# Minibinder design against a Streptomyces DUF2267 protein

The site on this DUF2267 domain-containing protein from Streptomyces posed a problem of mixed chemistry. Alanines, leucines and a tryptophan shared the surface with an arginine, hydroxyl groups and a stretch of loop. A binder had to cover the greasy parts while replacing the hydrogen bonds that polar groups would otherwise make with water.

Target sequence: MAKTPVAVPEPRDAGVVDVVAGHSWDDLVARVREAGLYPTQEQAERVTRAVLAALGEQVVGDERVDLARALPEEAARIVAAQVPAHTPPAAAEFVDELSRRLPNATQATARWDTTSVLGVLPGLVGDDLTHRLLAQLPAGYALLFGQAELPRAV

Starting binder, a helical minibinder of 65 residues: NVDEKNVKEIEKLIDEFAKIMEGNPKAAEFAYELFSAPANTPAKQKVQIRRLKKLIKQAKKLKAQ

A model of the two together, with the target as the first chain:
């Protein structure tokens, strides 16, 4: 009671959230596990951490703040811990860099991991923030998020 | 466990998406790179098919606007 500021979202003090709201860290990792068909929650978590850290290196400004607010707290911490690059790399280079961070990765598994994590984000953070994020990123990032095109290409 | 039927479907969908994105050749080229190496199990291949169909649906909607 005294540890939760509002509703009943924390029925246990172990930090496990049983509510299926799409906002807990464990729920995000479970969505990634399902999306990427990872055999364990632990593997899905490692992949999620690596991809979110890589994303946190590329986003800046108000969209970075809004992204952190829309993500579960642990995911927000991962993003916030990164030092943003001056210029985001092209989408292919983003995937290539990720392949160097994951053990035993190949180009194929890095593409799978990137799209499996980033593809979950639009449903979690909403279309408006997704489009704002993609607007500050090179065009190929849309495909990594499972989106066909940048929102400003009317 | 590569399913040949799934691989053929994936290549067909990549070609369809690339044709829709004709006015954006860099996006079409990246989509080909991203999906041209099908996932190595039938289950992952089916996921790729669903992702590609979603992209195609979105691309058609954007083009109609």
């Amino acid at each position: 009671m005294a540890k939760t500021p509002v509703a009943v979202p924390e029925p246990r003090d172990a930090g496990v959230v049983d509510v299926v709201a799409g906002h807990s860290w464990d729920d995000l990792v479970a969505r990634v596990r399902e999306a990427g068909l990872y055999p364990t929650q632990e593997q899905a978590e490692r992949v999620t951490r690596a991809v979110l850290a890589a994303l946190g290196e590329q986003v800046v400004g108000d969209e970075r703040v809004d992204l952190a607010r829309a993500l579960p707290e642990e995911a927000a911490r991962i993003v916030a811990a990164q030092v943003p690059a001056h210029t985001p790399p092209a989408a292919a280079e983003f995937v290539d860099e990720l392949s160097r961070r994951l053990p035993n990765a190949t180009q194929a598994t890095a593409r799978w991991d990137t799209t499996s994590v980033l593809g979950v984000l639009p449903g979690l953070v909403g279309d408006d923030l997704t489009h704002r994020l993609l607007a500050q990123l090179p065009a190929g990032y849309a495909l990594l998020f499972g989106q066909a095109e940048l929102p400003r290409a009317v | 466990n590569v399913d040949e039927k799934n691989v053929k479907e994936i290549e067909k969908l990549i070609d369809e998406f690339a044709k829709i994105m004709e006015g954006n050749p860099k996006a079409a080229e990246f989509a080909y790179e991203l999906f041209s190496a099908p996932a190595n199990t039938p289950a992952k291949q089916k996921v790729q098919i669903r992702r590609l169909k979603k992209l195609i649906k979105q691309a058609k909607k954007l083009k109609a606007q």

All structures and outcomes here were computed, and none of the statements about binding was checked by experiment. Each design was made from the best one so far, called the reference, and compared with it. The starting binder was the first reference.

## The target's helical face

The first design carried A39G, in a binder loop where the alanine had rested against target W112. The modelled interaction was essentially unchanged, and the reference stayed. Glycine made no lasting contact, which suggested that the lost methyl group had contributed little.

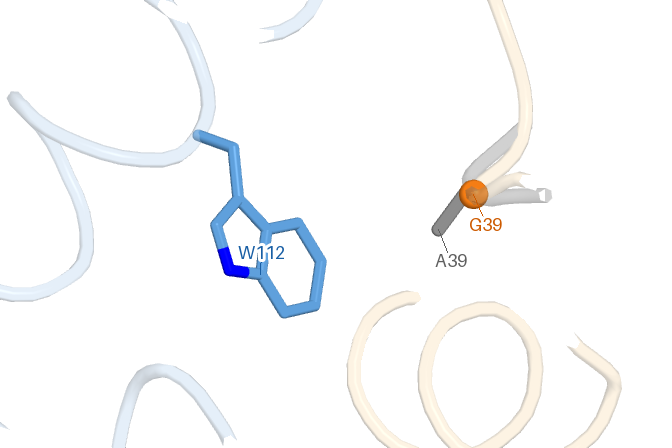
A39G beside target W112, with the old side chain in gray, the new in orange and target residues in blue. The close-ups each come from a single predicted structure, whose polar contacts are dashed; some don't hold up in repeat predictions, and the text doesn't count them.

Next came L34R with K54E. Binder L34, on helix 2, had nestled among target R111, T115, L143 and L144, while K54 on helix 3 had only grazed target G146. The result was a large predicted loss. R34 kept T115 and L143 and hydrogen-bonded to the L143 backbone, but gave up R111 and L144. E54 made no persistent contact, and binder Q58 gained a bond to the target G146 backbone. A positive charge in a greasy spot beside the target's own arginine was a plausible cost, although K54E may have shared the blame.

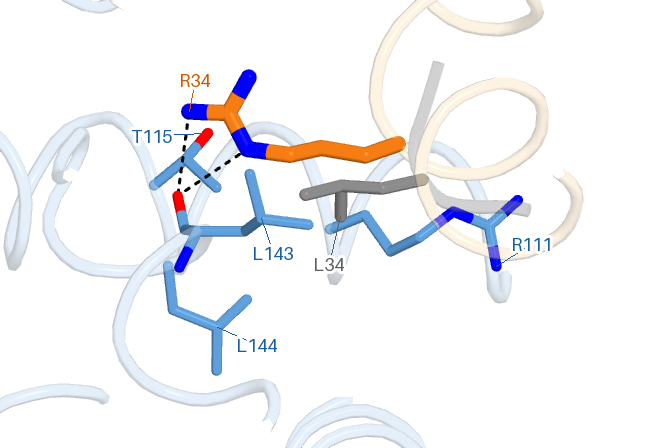
L34R among target R111, T115, L143 and L144.

R51K and A59P both altered helix 3. Binder R51 had hydrogen-bonded to target T115, S116 and the backbone of A35, and A59 had brushed target A148. The pair was computed to be strongly unfavorable. The binder could not be placed with confidence, so its new contacts were unknown. Lysine may have been unable to span the partners of arginine's broad guanidinium group, and proline may have distorted the helix.

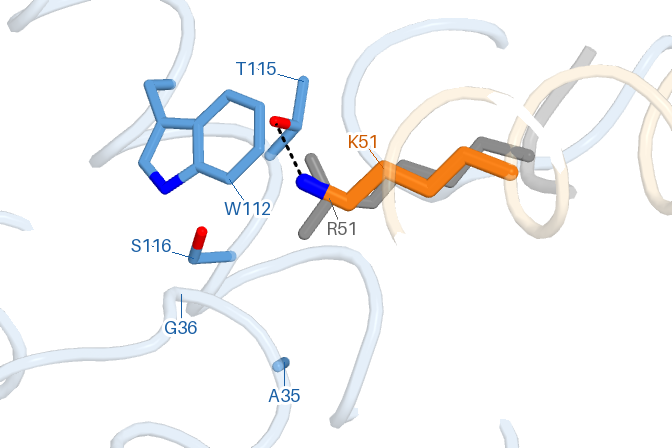
R51K with target A35, G36, W112, T115 and S116.

## The C-terminal loop and the neighboring apolar patch

Another design combined M21K on helix 1 with Q58T on helix 3. The methionine had lightly touched target E149, and the glutamine had hydrogen-bonded to the backbone of target A148. The modelled interaction became much weaker. T58 merely leaned on A148, while K21 bonded to that backbone and binder A27 reached target L150. Threonine was probably too short to reproduce the glutamine's bond, though the two changes could not be separated.

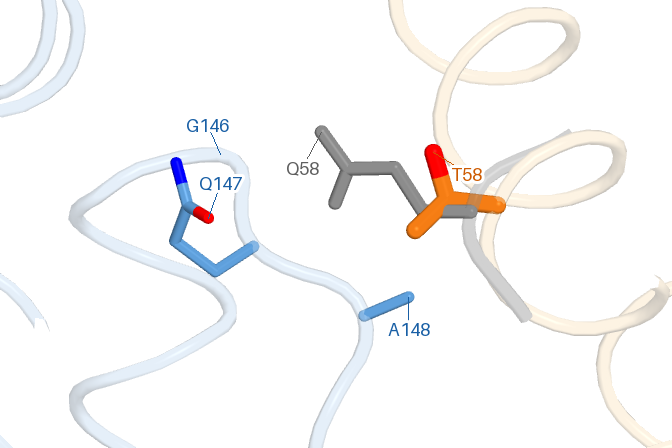
Q58T beside target G146, Q147 and A148.

F30K was tested alone. This helix 2 phenylalanine had covered a patch formed by target A91, A92, G140, L143 and L144. A large predicted loss followed. Lysine only skimmed A92, G140 and L143, and binder L34 lost target L144 as well. The small residues of this patch seemed to leave room for a broad apolar ring, which a thin, charged side chain could not replace.

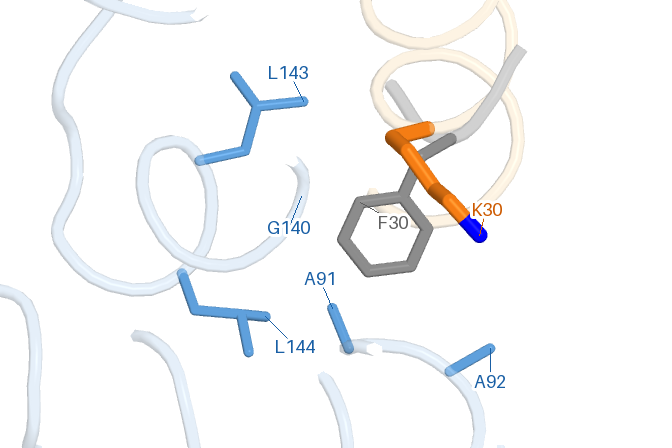
F30K at target A91, A92, G140, L143 and L144.

L55Q and L62P were introduced together on helix 3. Binder L55 had lain across target L143, G146, Q147 and A148, and L62 against target E149. This design was computed to be highly unfavorable. Q55 kept G146 and bonded to the Q147 backbone, but P62 had no regular partner and binder Q58 lost its bond to A148. The new hydrogen bond apparently did not repay the lost apolar cover, and proline may also have frayed the helix end.

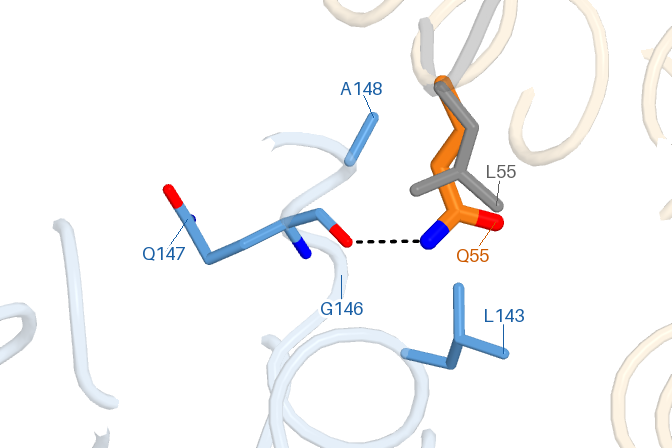
L55Q with target L143, G146, Q147 and A148.

Q58V changed only the binder glutamine that had bonded to the target A148 backbone. The modelled interaction weakened sharply. Valine made just glancing contact with target Q147 and A148, and binder L55 also lost A148. This pointed to a need at position 58 for a side chain with both the reach and the polar tip to engage the loop backbone.

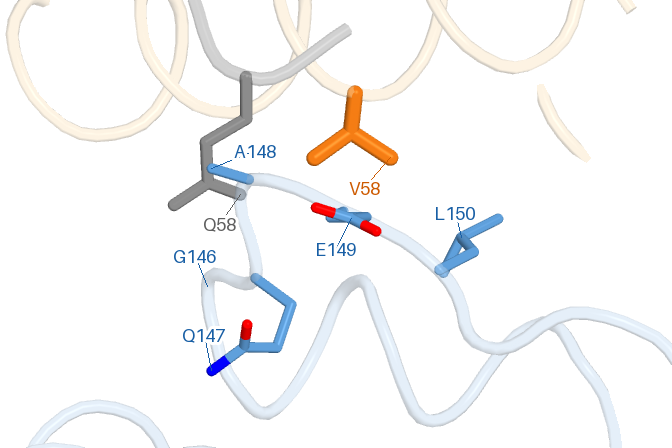
Q58V along target G146, Q147, A148, E149 and L150.

The next design paired K44L with L62Y, at opposite ends of helix 3, where K44 had rested on target W112 and L62 on target E149. The predicted loss was large. Yet L44 kept W112 and added target L37, Y62 shifted to target A148 and L150, and binder M21 and Q58 settled against target E149 and A148, respectively. These added contacts did not explain the outcome.

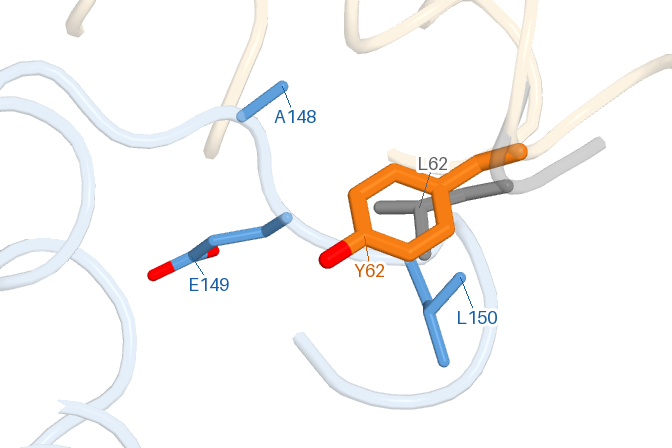
L62Y beside target A148, E149 and L150.

A27Y and F30Y put tyrosines on helix 2. Binder A27 had been in faint contact with target L143, and F30 had filled the patch around target A91, G140 and L144. Together they were computed to be unfavorable. Y27 lay against target E149 and bonded to its backbone, while Y30 retained only light contact with G140 and L143. The patch may have had no good place for a hydroxyl group, or the bulk of Y27 may have displaced the helix.

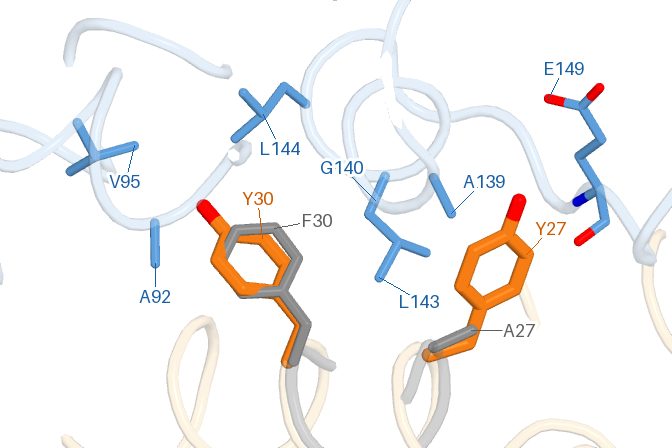
F30Y and A27Y near target A92, G140, L143, L144 and E149.

With Q58W, a large aromatic ring replaced the binder amide that had bonded to target A148. The modelled interaction got weaker, though less severely than with valine. Tryptophan lay against target Q147 and A148, and binder F17 gained contact with A148. The added surface may have partly offset the missing backbone hydrogen bond.

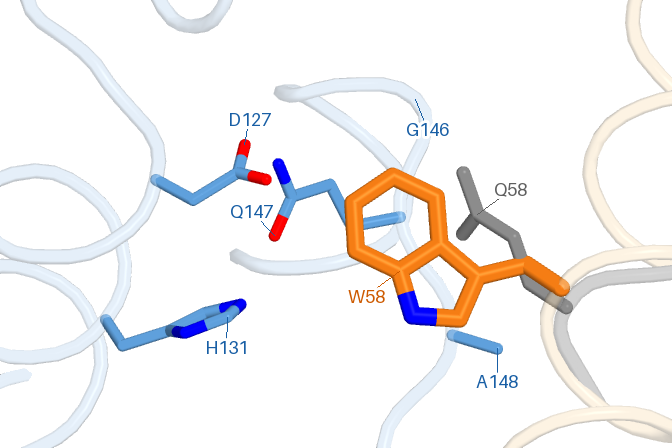
Q58W with target D127, H131, G146, Q147 and A148.

M21L was combined with L55R. Binder M21 had grazed target E149, and L55 had spanned target L143 and G146 through A148. The combination brought a large predicted loss. R55 bonded to the L143 backbone and kept G146 but left Q147 and A148. Binder L21 and A27 met target E149, which L62 lost. As with glutamine, a polar residue at 55 seemed a poor exchange for leucine, although neither was tested alone.

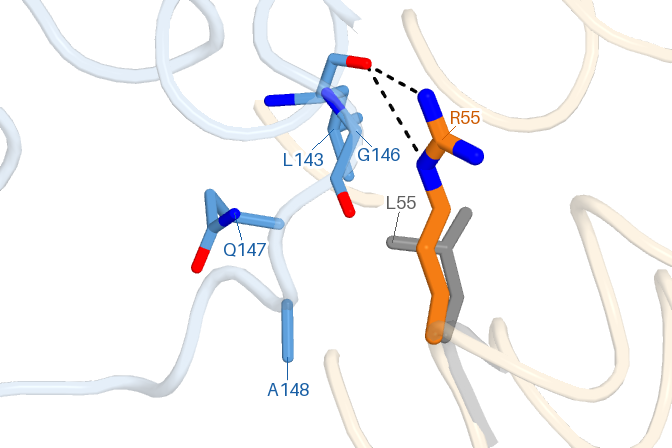
L55R near target L143, G146, Q147 and A148.

F30I and Q58L replaced the binder ring on the target's apolar patch and the amide bonded to target A148. The modelled interaction was far weaker. I30 held only target G140, and L58 just brushed G146 and A148. Binder L34 gained a backbone hydrogen bond to target R111, but Q48 lost target W112 and L55 lost A148. Hydrophobicity alone appeared insufficient, since isoleucine lacked the ring's breadth and leucine could not hydrogen-bond, though their separate costs were unknown.

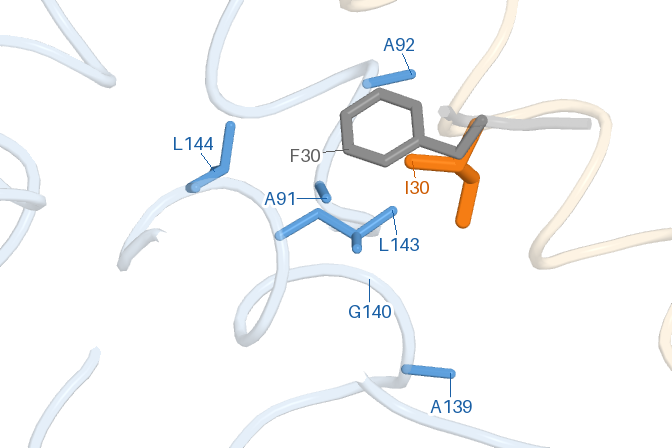
F30I at target A91, A92, A139, G140, L143 and L144.

## The regions around target W112 and L143

One design joined F17I to R51Q. Binder F17, on helix 1, had leaned on target L143, and R51 had bonded to target A35, T115 and S116. These changes were computed to be unfavorable. Neither new residue stayed in touch with the target, and binder L55 and L62 lost target A148 and E149, respectively. Both replacements were probably too short to reach the old partners.

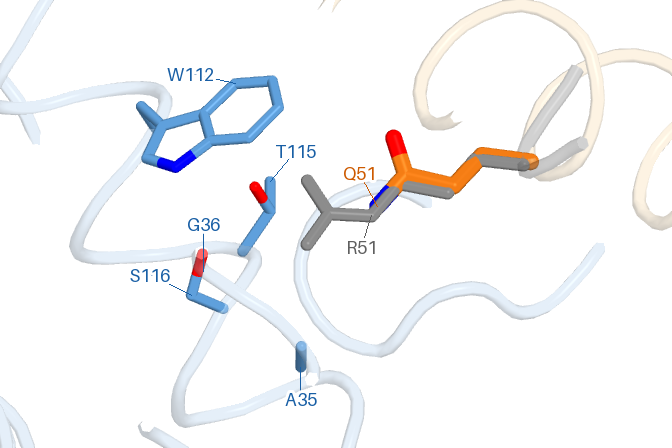
R51Q with target A35, G36, W112, T115 and S116.

V47H was tried alongside K54E. On helix 3, V47 had sat against target L37 and W112, with K54 just reaching target G146. Predicted binding fell steeply. H47 left W112, touched target A35 and L37, and bonded to the backbone of target E34, while E54 was out of contact. Binder K44 gained target L37, and Q58 added contact with A148 and a bond to the G146 backbone. Losing the valine's fit against tryptophan may have mattered, but K54E had now appeared in two large predicted losses and remained suspect.

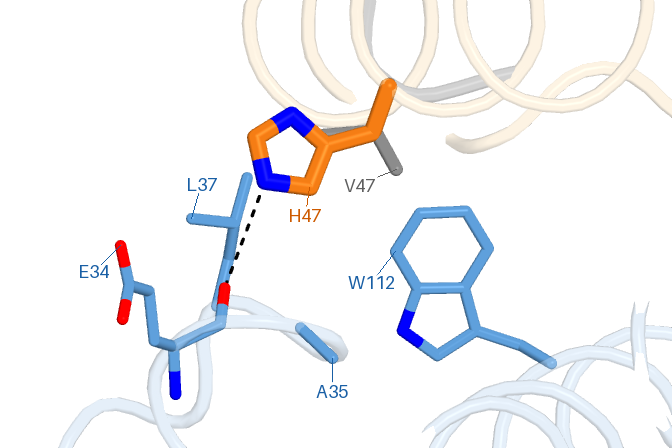
V47H among target E34, A35, L37 and W112.

F17Y and A27M changed two binder residues facing target L143, which F17 had contacted firmly and A27 only faintly. The design gave a predicted gain and became the reference. Y17 kept L143, and M27 reached target A139, G140 and L143, although binder L55 lost G146. The flexible methionine probably extended the apolar cover beside F30, where Y27 had instead turned to E149. Its share could not be separated from that of F17Y.

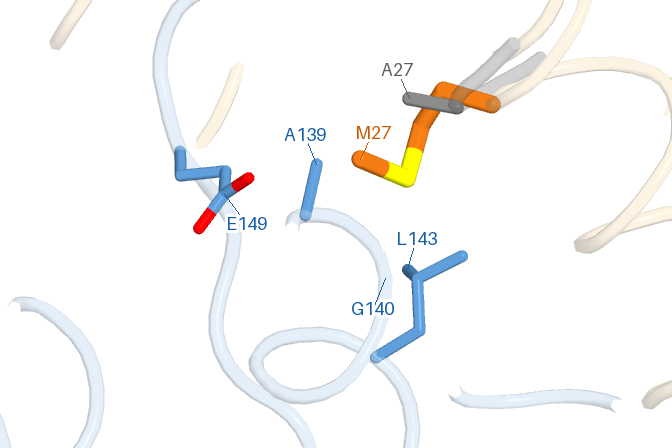
A27M with target A139, G140, L143 and E149.

On this new reference, Q48N shortened a helix 3 side chain that had rested on target W112. The modelled interaction got stronger, and the change was carried forward. Asparagine only grazed W112, while binder E33 traded its backbone hydrogen bond to target R111 for side-chain contact and a salt bridge. The shorter residue may have let the binder settle differently against this target helix.

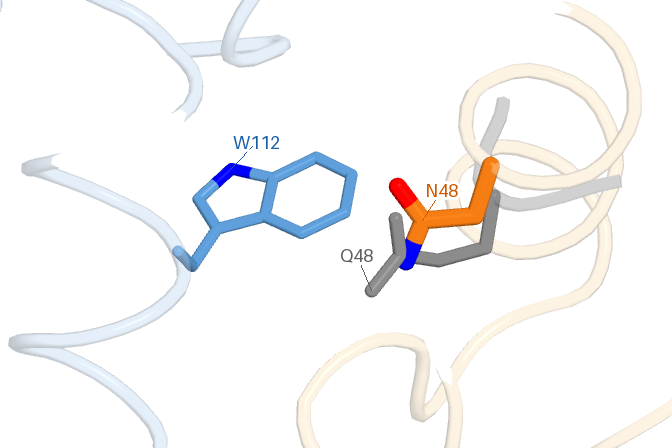
Q48N beside target W112.

## The binder's loops and the helix bearing target R111

G23L and N40D altered binder loop positions that had no lasting contact with the target. The pair was computed to be favorable, and this design took over as the reference. Neither new residue engaged the target either. Elsewhere, binder Y17 gained target A148, M21 gained E149, and Q58 bonded to the G146 backbone, while L34 lost T115 and L55 lost L143. Any benefit was presumably indirect, perhaps through loop shape, and the contacts did not reveal which change supplied it.

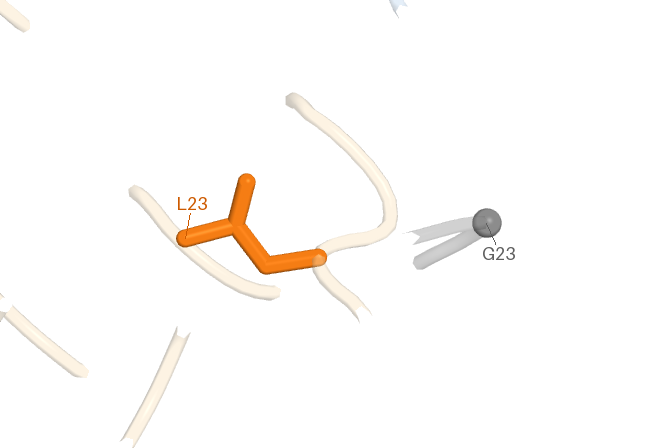
G23L, with the old binder laid onto the new pose and no target residue close enough to be drawn.

N48I and R51H followed on helix 3, where N48 had skimmed target W112 and R51 had bonded to target A35, T115 and S116. The outcome was a predicted loss, so neither was kept. I48 sat against W112, but H51 made no stable contact. Binder F30 regained target L143, L34 regained T115, and E33 recovered its backbone bond to R111, while M27 lost L143 and P38 lost A108 and R111. The missing arginine bonds were a likely cause, consistent with the lysine and glutamine designs, though every change at 51 had come with another.

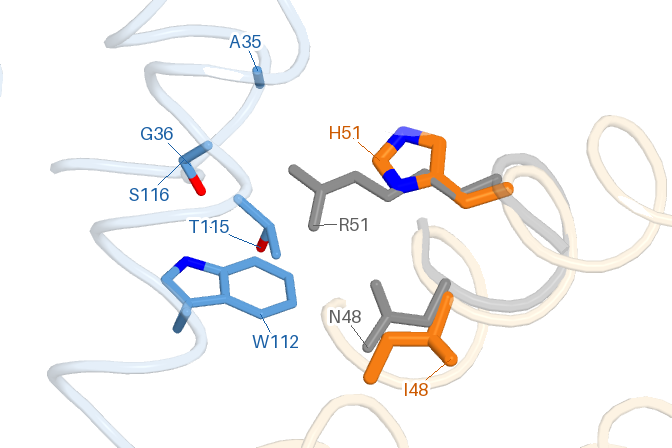
R51H and N48I with target A35, G36, W112, T115 and S116.

E33V replaced the helix 2 glutamate that had lain against target R111 and formed a salt bridge with it. Predicted binding stayed about level, and the reference was retained. Valine still contacted R111 without the charge pair, and binder L55 lost target A148. The salt bridge thus seemed dispensable, which cast doubt on it as the explanation for the effect of Q48N.

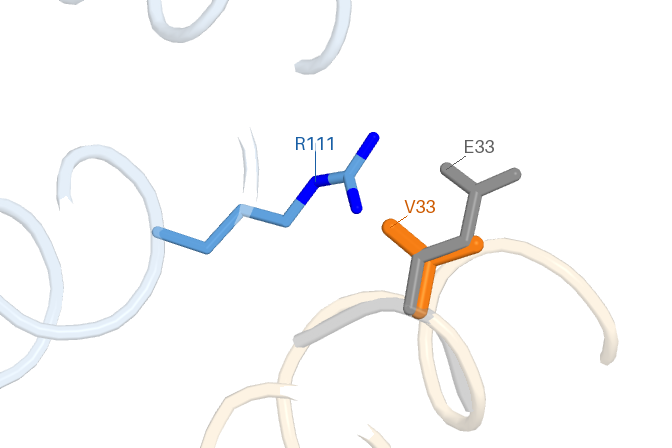
E33V beside target R111.

## The interface as a whole

The best design carried F17Y, G23L, A27M, N40D and Q48N. Its interface was predicted with confidence, and its modelled interaction was much stronger than that of the starting binder.

Final sequence: NVDEKNVKEIEKLIDEYAKIMELNPKMAEFAYELFSAPADTPAKQKVNIRRLKKLIKQAKKLKAQ

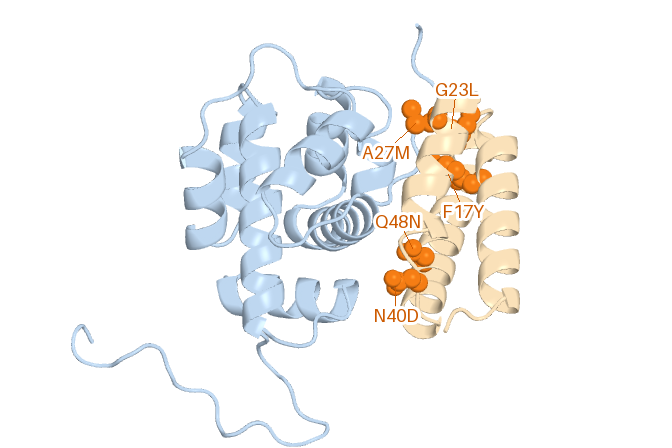
The final complex, with the target in pale blue, the binder in pale orange and side chains that differ from the start as orange spheres.

The predictions favored apolar cover of the target patch formed by A91, A92, A139, G140, L143 and L144. That meant phenylalanine at binder position 30 and leucine at 34, supported by M27 and an aromatic ring at 17. Against target W112, they favored keeping a compact apolar residue at 47 and preferred asparagine to glutamine at 48.

Polar side chains were favored where they could reach specific partners: arginine at binder position 51 for target T115, S116 and the A35 backbone, and glutamine at 58 for the backbone of target G146 and A148. Binder L55 and L62 covered that same target loop. The evidence was most direct for F30, N48 and Q58, where single changes were compared, while positions 33 and 39 tolerated the substitutions tried.

The predictions argued against charged or polar replacements at 30, 34 and 55, shorter residues at 51, and apolar residues at 58. Designs with proline in helix 3 or with K54E also fared poorly, though always with a second change present. A new hydrogen bond or extra contact was not enough to make a design favorable when it displaced one of these well-matched side chains.